# Designing a nanobody against a C-type lectin domain

The target is a C-type lectin domain-containing protein from Perciformes.

Target sequence: MQEFGRAAKSEGSGLIEKKCLSLKGNLASVHSIEEYEFIQKLITQQSHGNPMTWIGGTDCQKNNIWFWSDGRPFFFTFWCAGEPNNAGGNQGCLRMNYGEHHCWDDFQCSHKLPSVCARNL

Starting nanobody, numbered sequentially along the chain: EVQLVESGGGLVQAGGSLRLSCAASGFTFSENRMTWYRQAPGKEREWVAAILRSGLLFYADSVKGRFTISRDNSKNTVYLQMNSLKPEDTAVYYCNVLVILRGGGYNEYWGQGTQVTVSS

This is the structural model for those sequences.
């Protein structure tokens, strides 16, 4: 069973990953549309909106090779059309709730967004 | 074959109401999100509202409080109840589905649209 938590304070993805680890978790990973919609519902209930939000996908170790920071396999995807596109050449982190379909985009890890952490319980 | 058929458009006076319907077939309706878009002449297509498999609702700011999206899984139909209509709501309204693939990703499908005209 996984437990999800939203951090409303906007931070860069690297700082949020450290915060999730301090709570004995990671930035959330997503493995089905059901799990994604659960996370979306959490965000809506807590923020009263649908802000773009960090989750744990990254290709910073090897460009175009995506993995979850919690080590789970990166099989399920929900990229927006045309993503990931690595616009500007330094987009190695995954934000959710992007665009009109509220799907995934790659973006600069230093950009400040709210986040969702997950831990096993 | 995926098919989306919109209906319920027409001419209405400002302040009035219309209810659009989109009948869907060719996919498992209850397992996929449904979205309404609109496009006014000479303008880009605009996202309007979405209803997720879970029942979670999203609305564009321009329609929030006036439009209500809903679905009836027993009829494979999504609805858009449009109240307090304004001339700027005049557009062709399109039904859209993202059919989610087993391994992730999606195929996107569109209906042919239904015209809504709001007169002052």

All structures and changes in binding described here come from computation, not experiment.

## Contacts across the binding loops

Trial 1. What does L56→N + N96→Q + Y106→I do to the starting nanobody?

Result: The trio is predicted to impair binding. The binder's L56 lies against target Q40 and T44, while its Y106 rests on target F78 and hydrogen-bonds to the backbone of target A81. Isoleucine lacks tyrosine's ring and hydroxyl, which may matter, but the variant has no reliable pose to inspect.

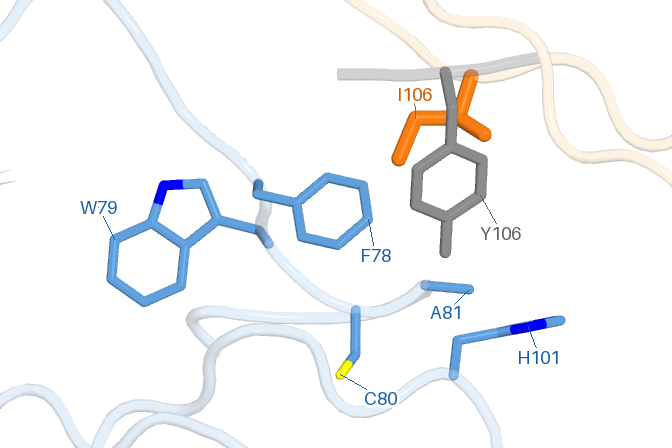
Binder Y106→I near target F78, A81 and H101, with the old side chain gray, the new one orange and target residues blue. These views use one predicted model apiece and draw its polar contacts as dashes; a bond that most other predictions lack is treated as absent in the text.

Trial 2. How does E31→R + F58→N + G105→E compare with the start?

Result: Binding is predicted to suffer. Arginine removes a like-charge pairing with target E34, but asparagine gives up the ring that sits against target N50 and H102. With the new pose uncertain, their effects cannot be separated.

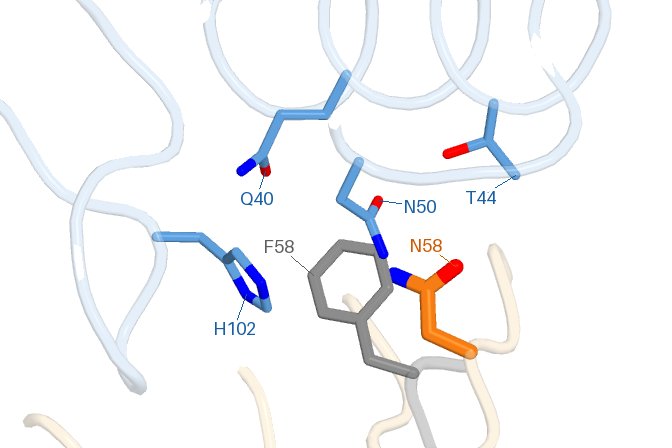
Binder F58→N beside target N50 and H102.

Trial 3. What follows from I100→Y + G104→W + E108→N, all in CDR3?

Result: These mutations are predicted to impair binding, and no dependable pose emerges. The binder's I100 nestles against target I33 and F78, and its E108 hydrogen-bonds to target H101. Two added aromatic side chains might crowd this surface.

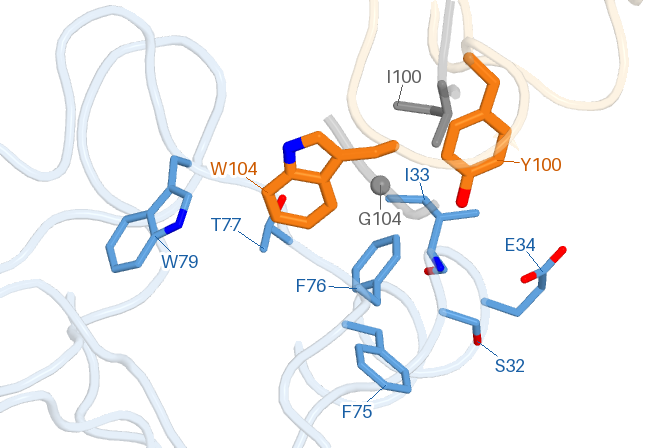
Binder G104→W and I100→Y near target I33, F76 and T77.

Trial 4. How does the nanobody respond to L52→F + R53→K + G103→I?

Result: Predicted binding weakens. The binder's L52 and R53 both touch target E37, R53 through a salt bridge. Lysine keeps the charge with a different reach, and phenylalanine adds bulk, but the model cannot settle where either goes.

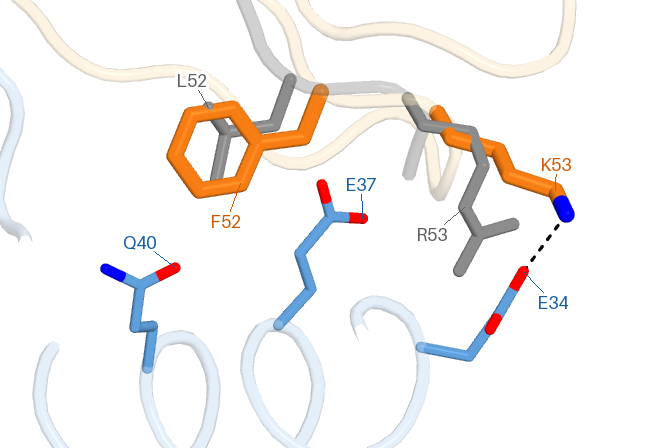
Binder R53→K and L52→F beside target E34, E37 and Q40.

Trial 5. What about L52→A + I100→L + G105→Y?

Result: The set is predicted to impair binding, leaving the pose unresolved. Alanine offers less surface to target E37, leucine reshapes the side chain facing target I33 and F78, and tyrosine replaces a glycine whose backbone bonds to that of target T77. Any of these could contribute.

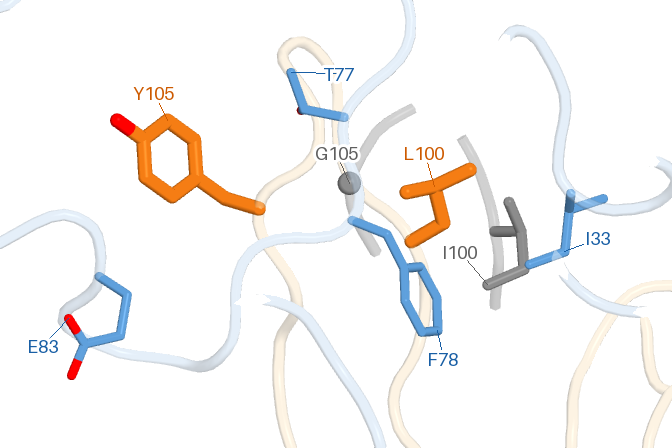
Binder I100→L and G105→Y near target I33, T77 and F78.

Trial 6. Where does R33→G + L52→I + I100→N lead?

Result: It leads to weaker predicted binding and no trustworthy pose. The binder's R33 forms a salt bridge with target E37, hydrogen-bonds to target Q40 and the H101 backbone, and leans on target F78. Glycine loses that whole side chain, while asparagine brings a polar group to a hydrophobic patch.

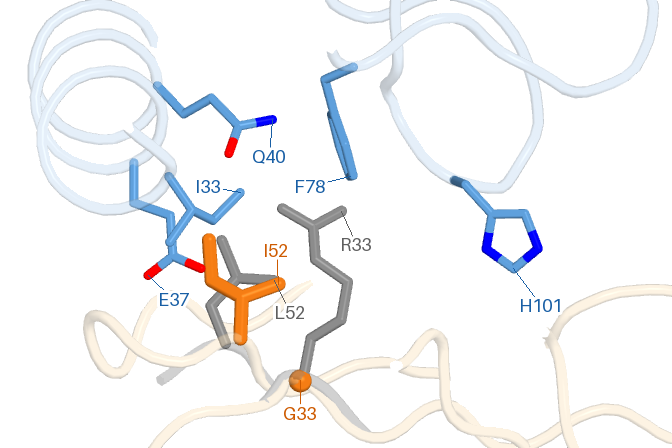
Binder R33→G and L52→I near target E37, Q40, F78 and H101.

## CDR1 and CDR2 along the target's helix

Trial 7. What does L56→F do on its own?

Result: This mutation is predicted to impair binding. Leucine fits against Q40 and T44 on the target's helix, and phenylalanine is just as hydrophobic but larger and more rigid. Shape is a plausible cause, though the variant cannot be placed with confidence.

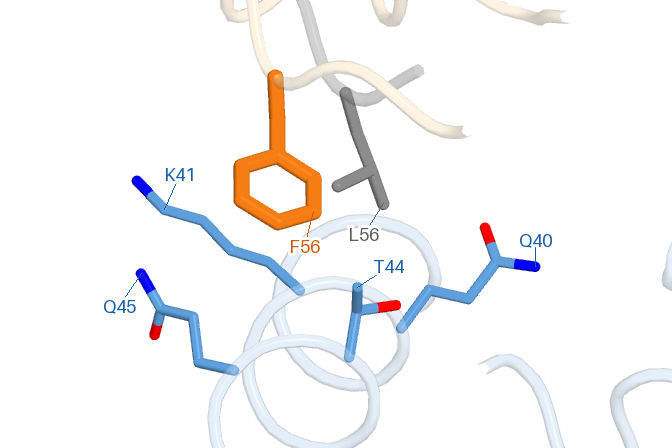
Binder L56→F beside target Q40, K41 and T44.

Trial 8. And R33→L on its own?

Result: Leucine is predicted to impair binding, with no clear pose. It could supply nonpolar contact with target F78, but none of arginine's bonds to target E37, Q40 or H101. The position therefore seems to need polar reach. The starting design remains the current lead.

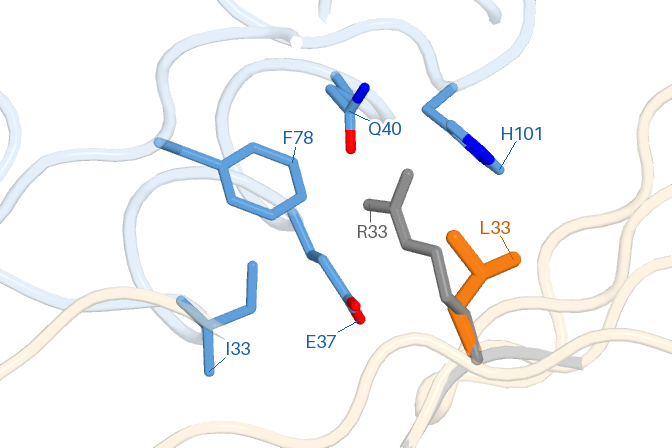
Binder R33→L near target E37, Q40, F78 and H101.

Trial 9. What happens with E31→I + L57→I + I100→V?

Result: The combination is predicted to improve binding, and all three mutations enter the current lead. The binder's I31 makes no lasting contact but removes a negative charge near target E34. Its V100 still meets target I33 and F78 and also reaches F76, while position 57 stays off the target.

Charge relief and a better hydrophobic fit may both help, although neither is isolated. The gain comes despite the binder losing its R33 salt bridge and S54 backbone bond to target E37, along with R53's contact with target E34.

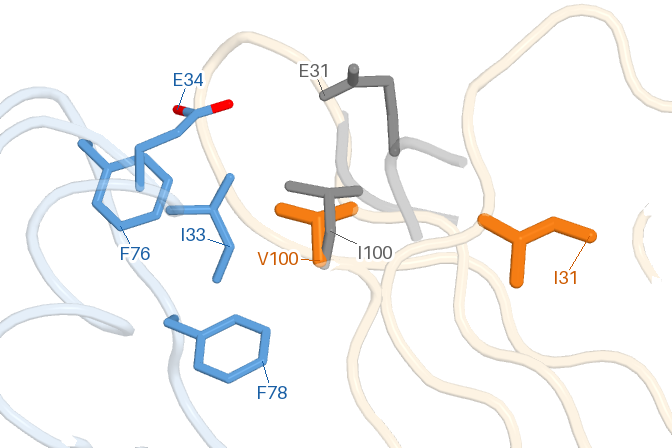
Binder I100→V and E31→I near target I33, E34, F76 and F78.

## Around the target's loops

Trial 10. How does the current lead take F58→Y + G103→D + G104→T?

Result: The trio is predicted to impair binding sharply, and the pose becomes uncertain. Tyrosine adds a hydroxyl to the ring against target N50 and H102. The two binder glycines only brush the target around F76 and T77, so their value could lie in letting CDR3 bend.

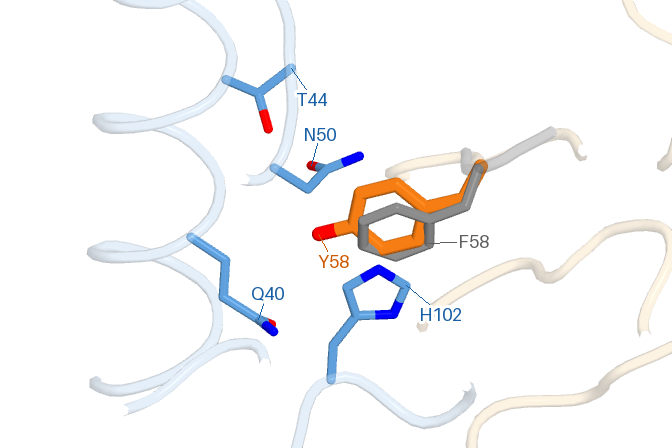
Binder F58→Y beside target N50 and H102.

Trial 11. What is the effect of R33→T + L98→R + E108→R?

Result: Predicted binding falls steeply. All three original side chains meet target H101: R33 bonds to its backbone and to neighbouring H102, L98 rests against it, and E108 hydrogen-bonds to it. Shortening one and placing arginines at the others probably disrupts this cluster, though no reliable pose shows how.

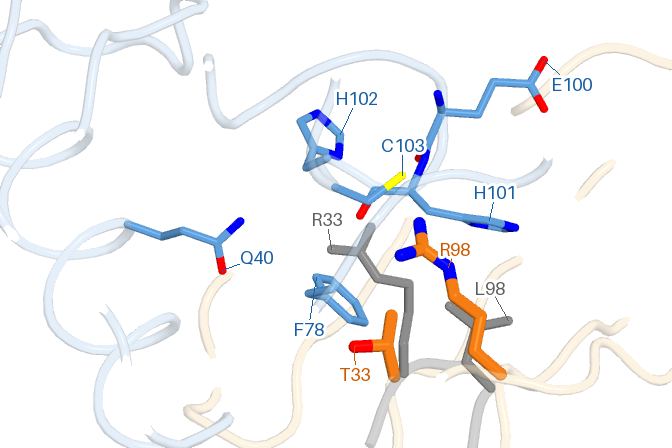
Binder R33→T and L98→R near target E100, H101 and H102.

Trial 12. How does F58→N + N96→A + G105→L fare?

Result: It is predicted to impair binding severely, with the placement left in doubt. As in trial 2, the binder loses its ring against target N50 and H102. Both trials also change G105, so neither isolates the ring's contribution.

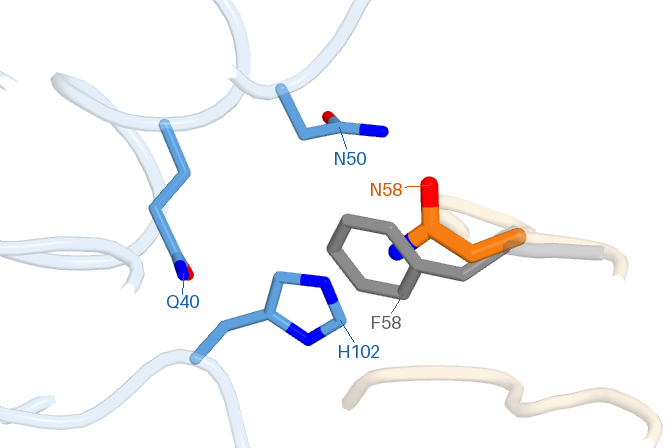
Binder F58→N near target Q40, N50 and H102.

Trial 13. What does the single mutation L101→R do?

Result: Arginine is predicted to impair binding greatly, and the model finds no convincing pose. The binder's L101 has no steady contact with the target, so contacts do not explain this. An effect on the shape of CDR3 is one possibility.

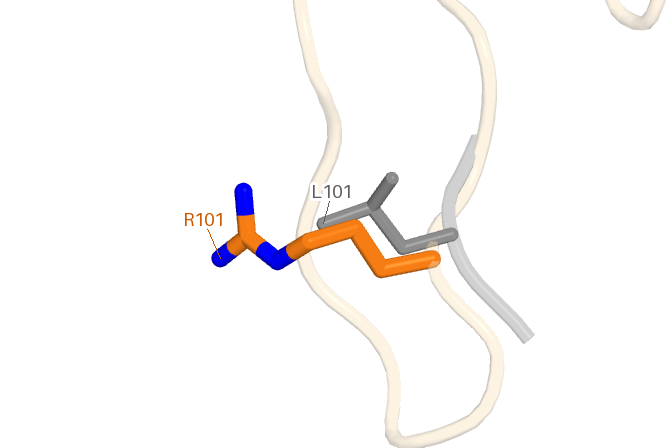
Binder L101→R, with no target residue close enough to be drawn.

## CDR2 beside the target's E37 and Q40

Trial 14. What comes of L52→T?

Result: Threonine is predicted to improve binding greatly and joins the current lead. Leucine only presses against target E37, whereas threonine keeps that contact and adds a hydrogen bond, although binder L56 loses touch with target T44.

Giving the carboxylate a polar partner is the likely benefit. Phenylalanine, alanine and isoleucine, tried here earlier alongside other mutations, all lack such a hydroxyl.

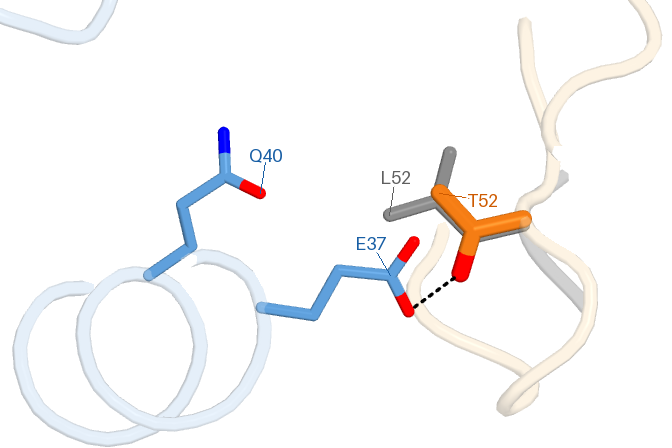
Binder L52→T beside target E37 and Q40.

Trial 15. What does L56→D + G103→Y + G104→L bring?

Result: Together they are predicted to impair binding heavily, without a dependable pose. Aspartate replaces the leucine against target Q40 with a negative charge not far from target E37. As in trial 10, both binder glycines beside the target's F76 and T77 are also lost.

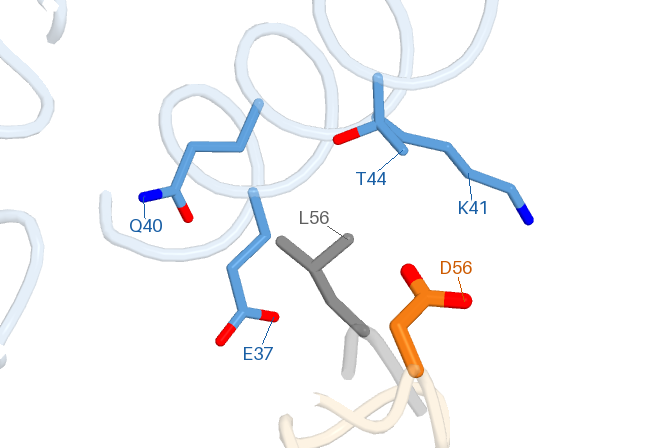
Binder L56→D near target E37, Q40, K41 and T44.

Trial 16. How does L56→V + N96→L + G105→K compare with the current lead?

Result: These mutations are predicted to improve binding, and all are kept. The binder's V56 touches target K41 as well as Q40, and its S54 gains backbone hydrogen bonds to target E37 and K41. The smaller valine may let CDR2 settle closer to the helix.

The binder's L96, like the asparagine before it, only grazes target H101. The backbone bond to target T77 passes from binder position 105 to G103, and binder V100 loses target F76. No single mutation can be credited.

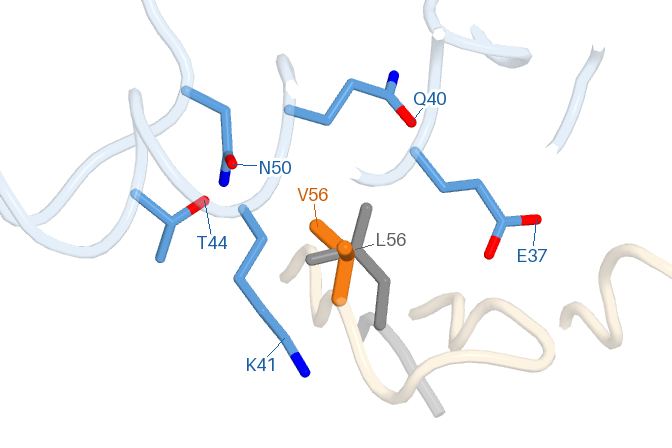
Binder L56→V beside target E37, Q40 and K41.

## What this target wants from a binder

The best design carries E31→I + L52→T + L56→V + L57→I + N96→L + I100→V + G105→K. It has a confidently modelled interface and is predicted to bind far better than the start.

Final sequence: EVQLVESGGGLVQAGGSLRLSCAASGFTFSINRMTWYRQAPGKEREWVAAITRSGVIFYADSVKGRFTISRDNSKNTVYLQMNSLKPEDTAVYYCLVLVVLRGGKYNEYWGQGTQVTVSS

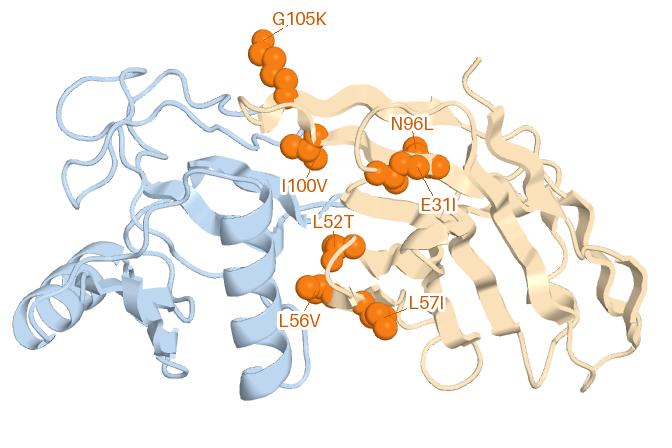
The final complex, with the target pale blue, the binder pale orange and side chains that differ from the start as orange spheres.

Along the target's helix, the predictions favor small hydroxyl-bearing side chains facing E37: binder T52, the clearest single gain, and S54. Against target Q40 and K41, they favor a compact hydrophobic residue at binder position 56.

Around target E100, H101 and H102, the favored design keeps binder R33, Y37, W47 and E108 for hydrogen bonds, with L98 and F58 supplying nonpolar contact. At target F78, it uses a small branched V100 and an aromatic Y106, while the backbone of binder G103 bonds to target T77.

The predictions argue against the binder's R33→L, L56→F and L101→R, each tested alone. More tentatively, since the evidence comes from combined mutations, they discourage replacing binder F58, G103 or G104, putting a bulky or polar residue at binder position 100, and leaving a negative charge near target E34.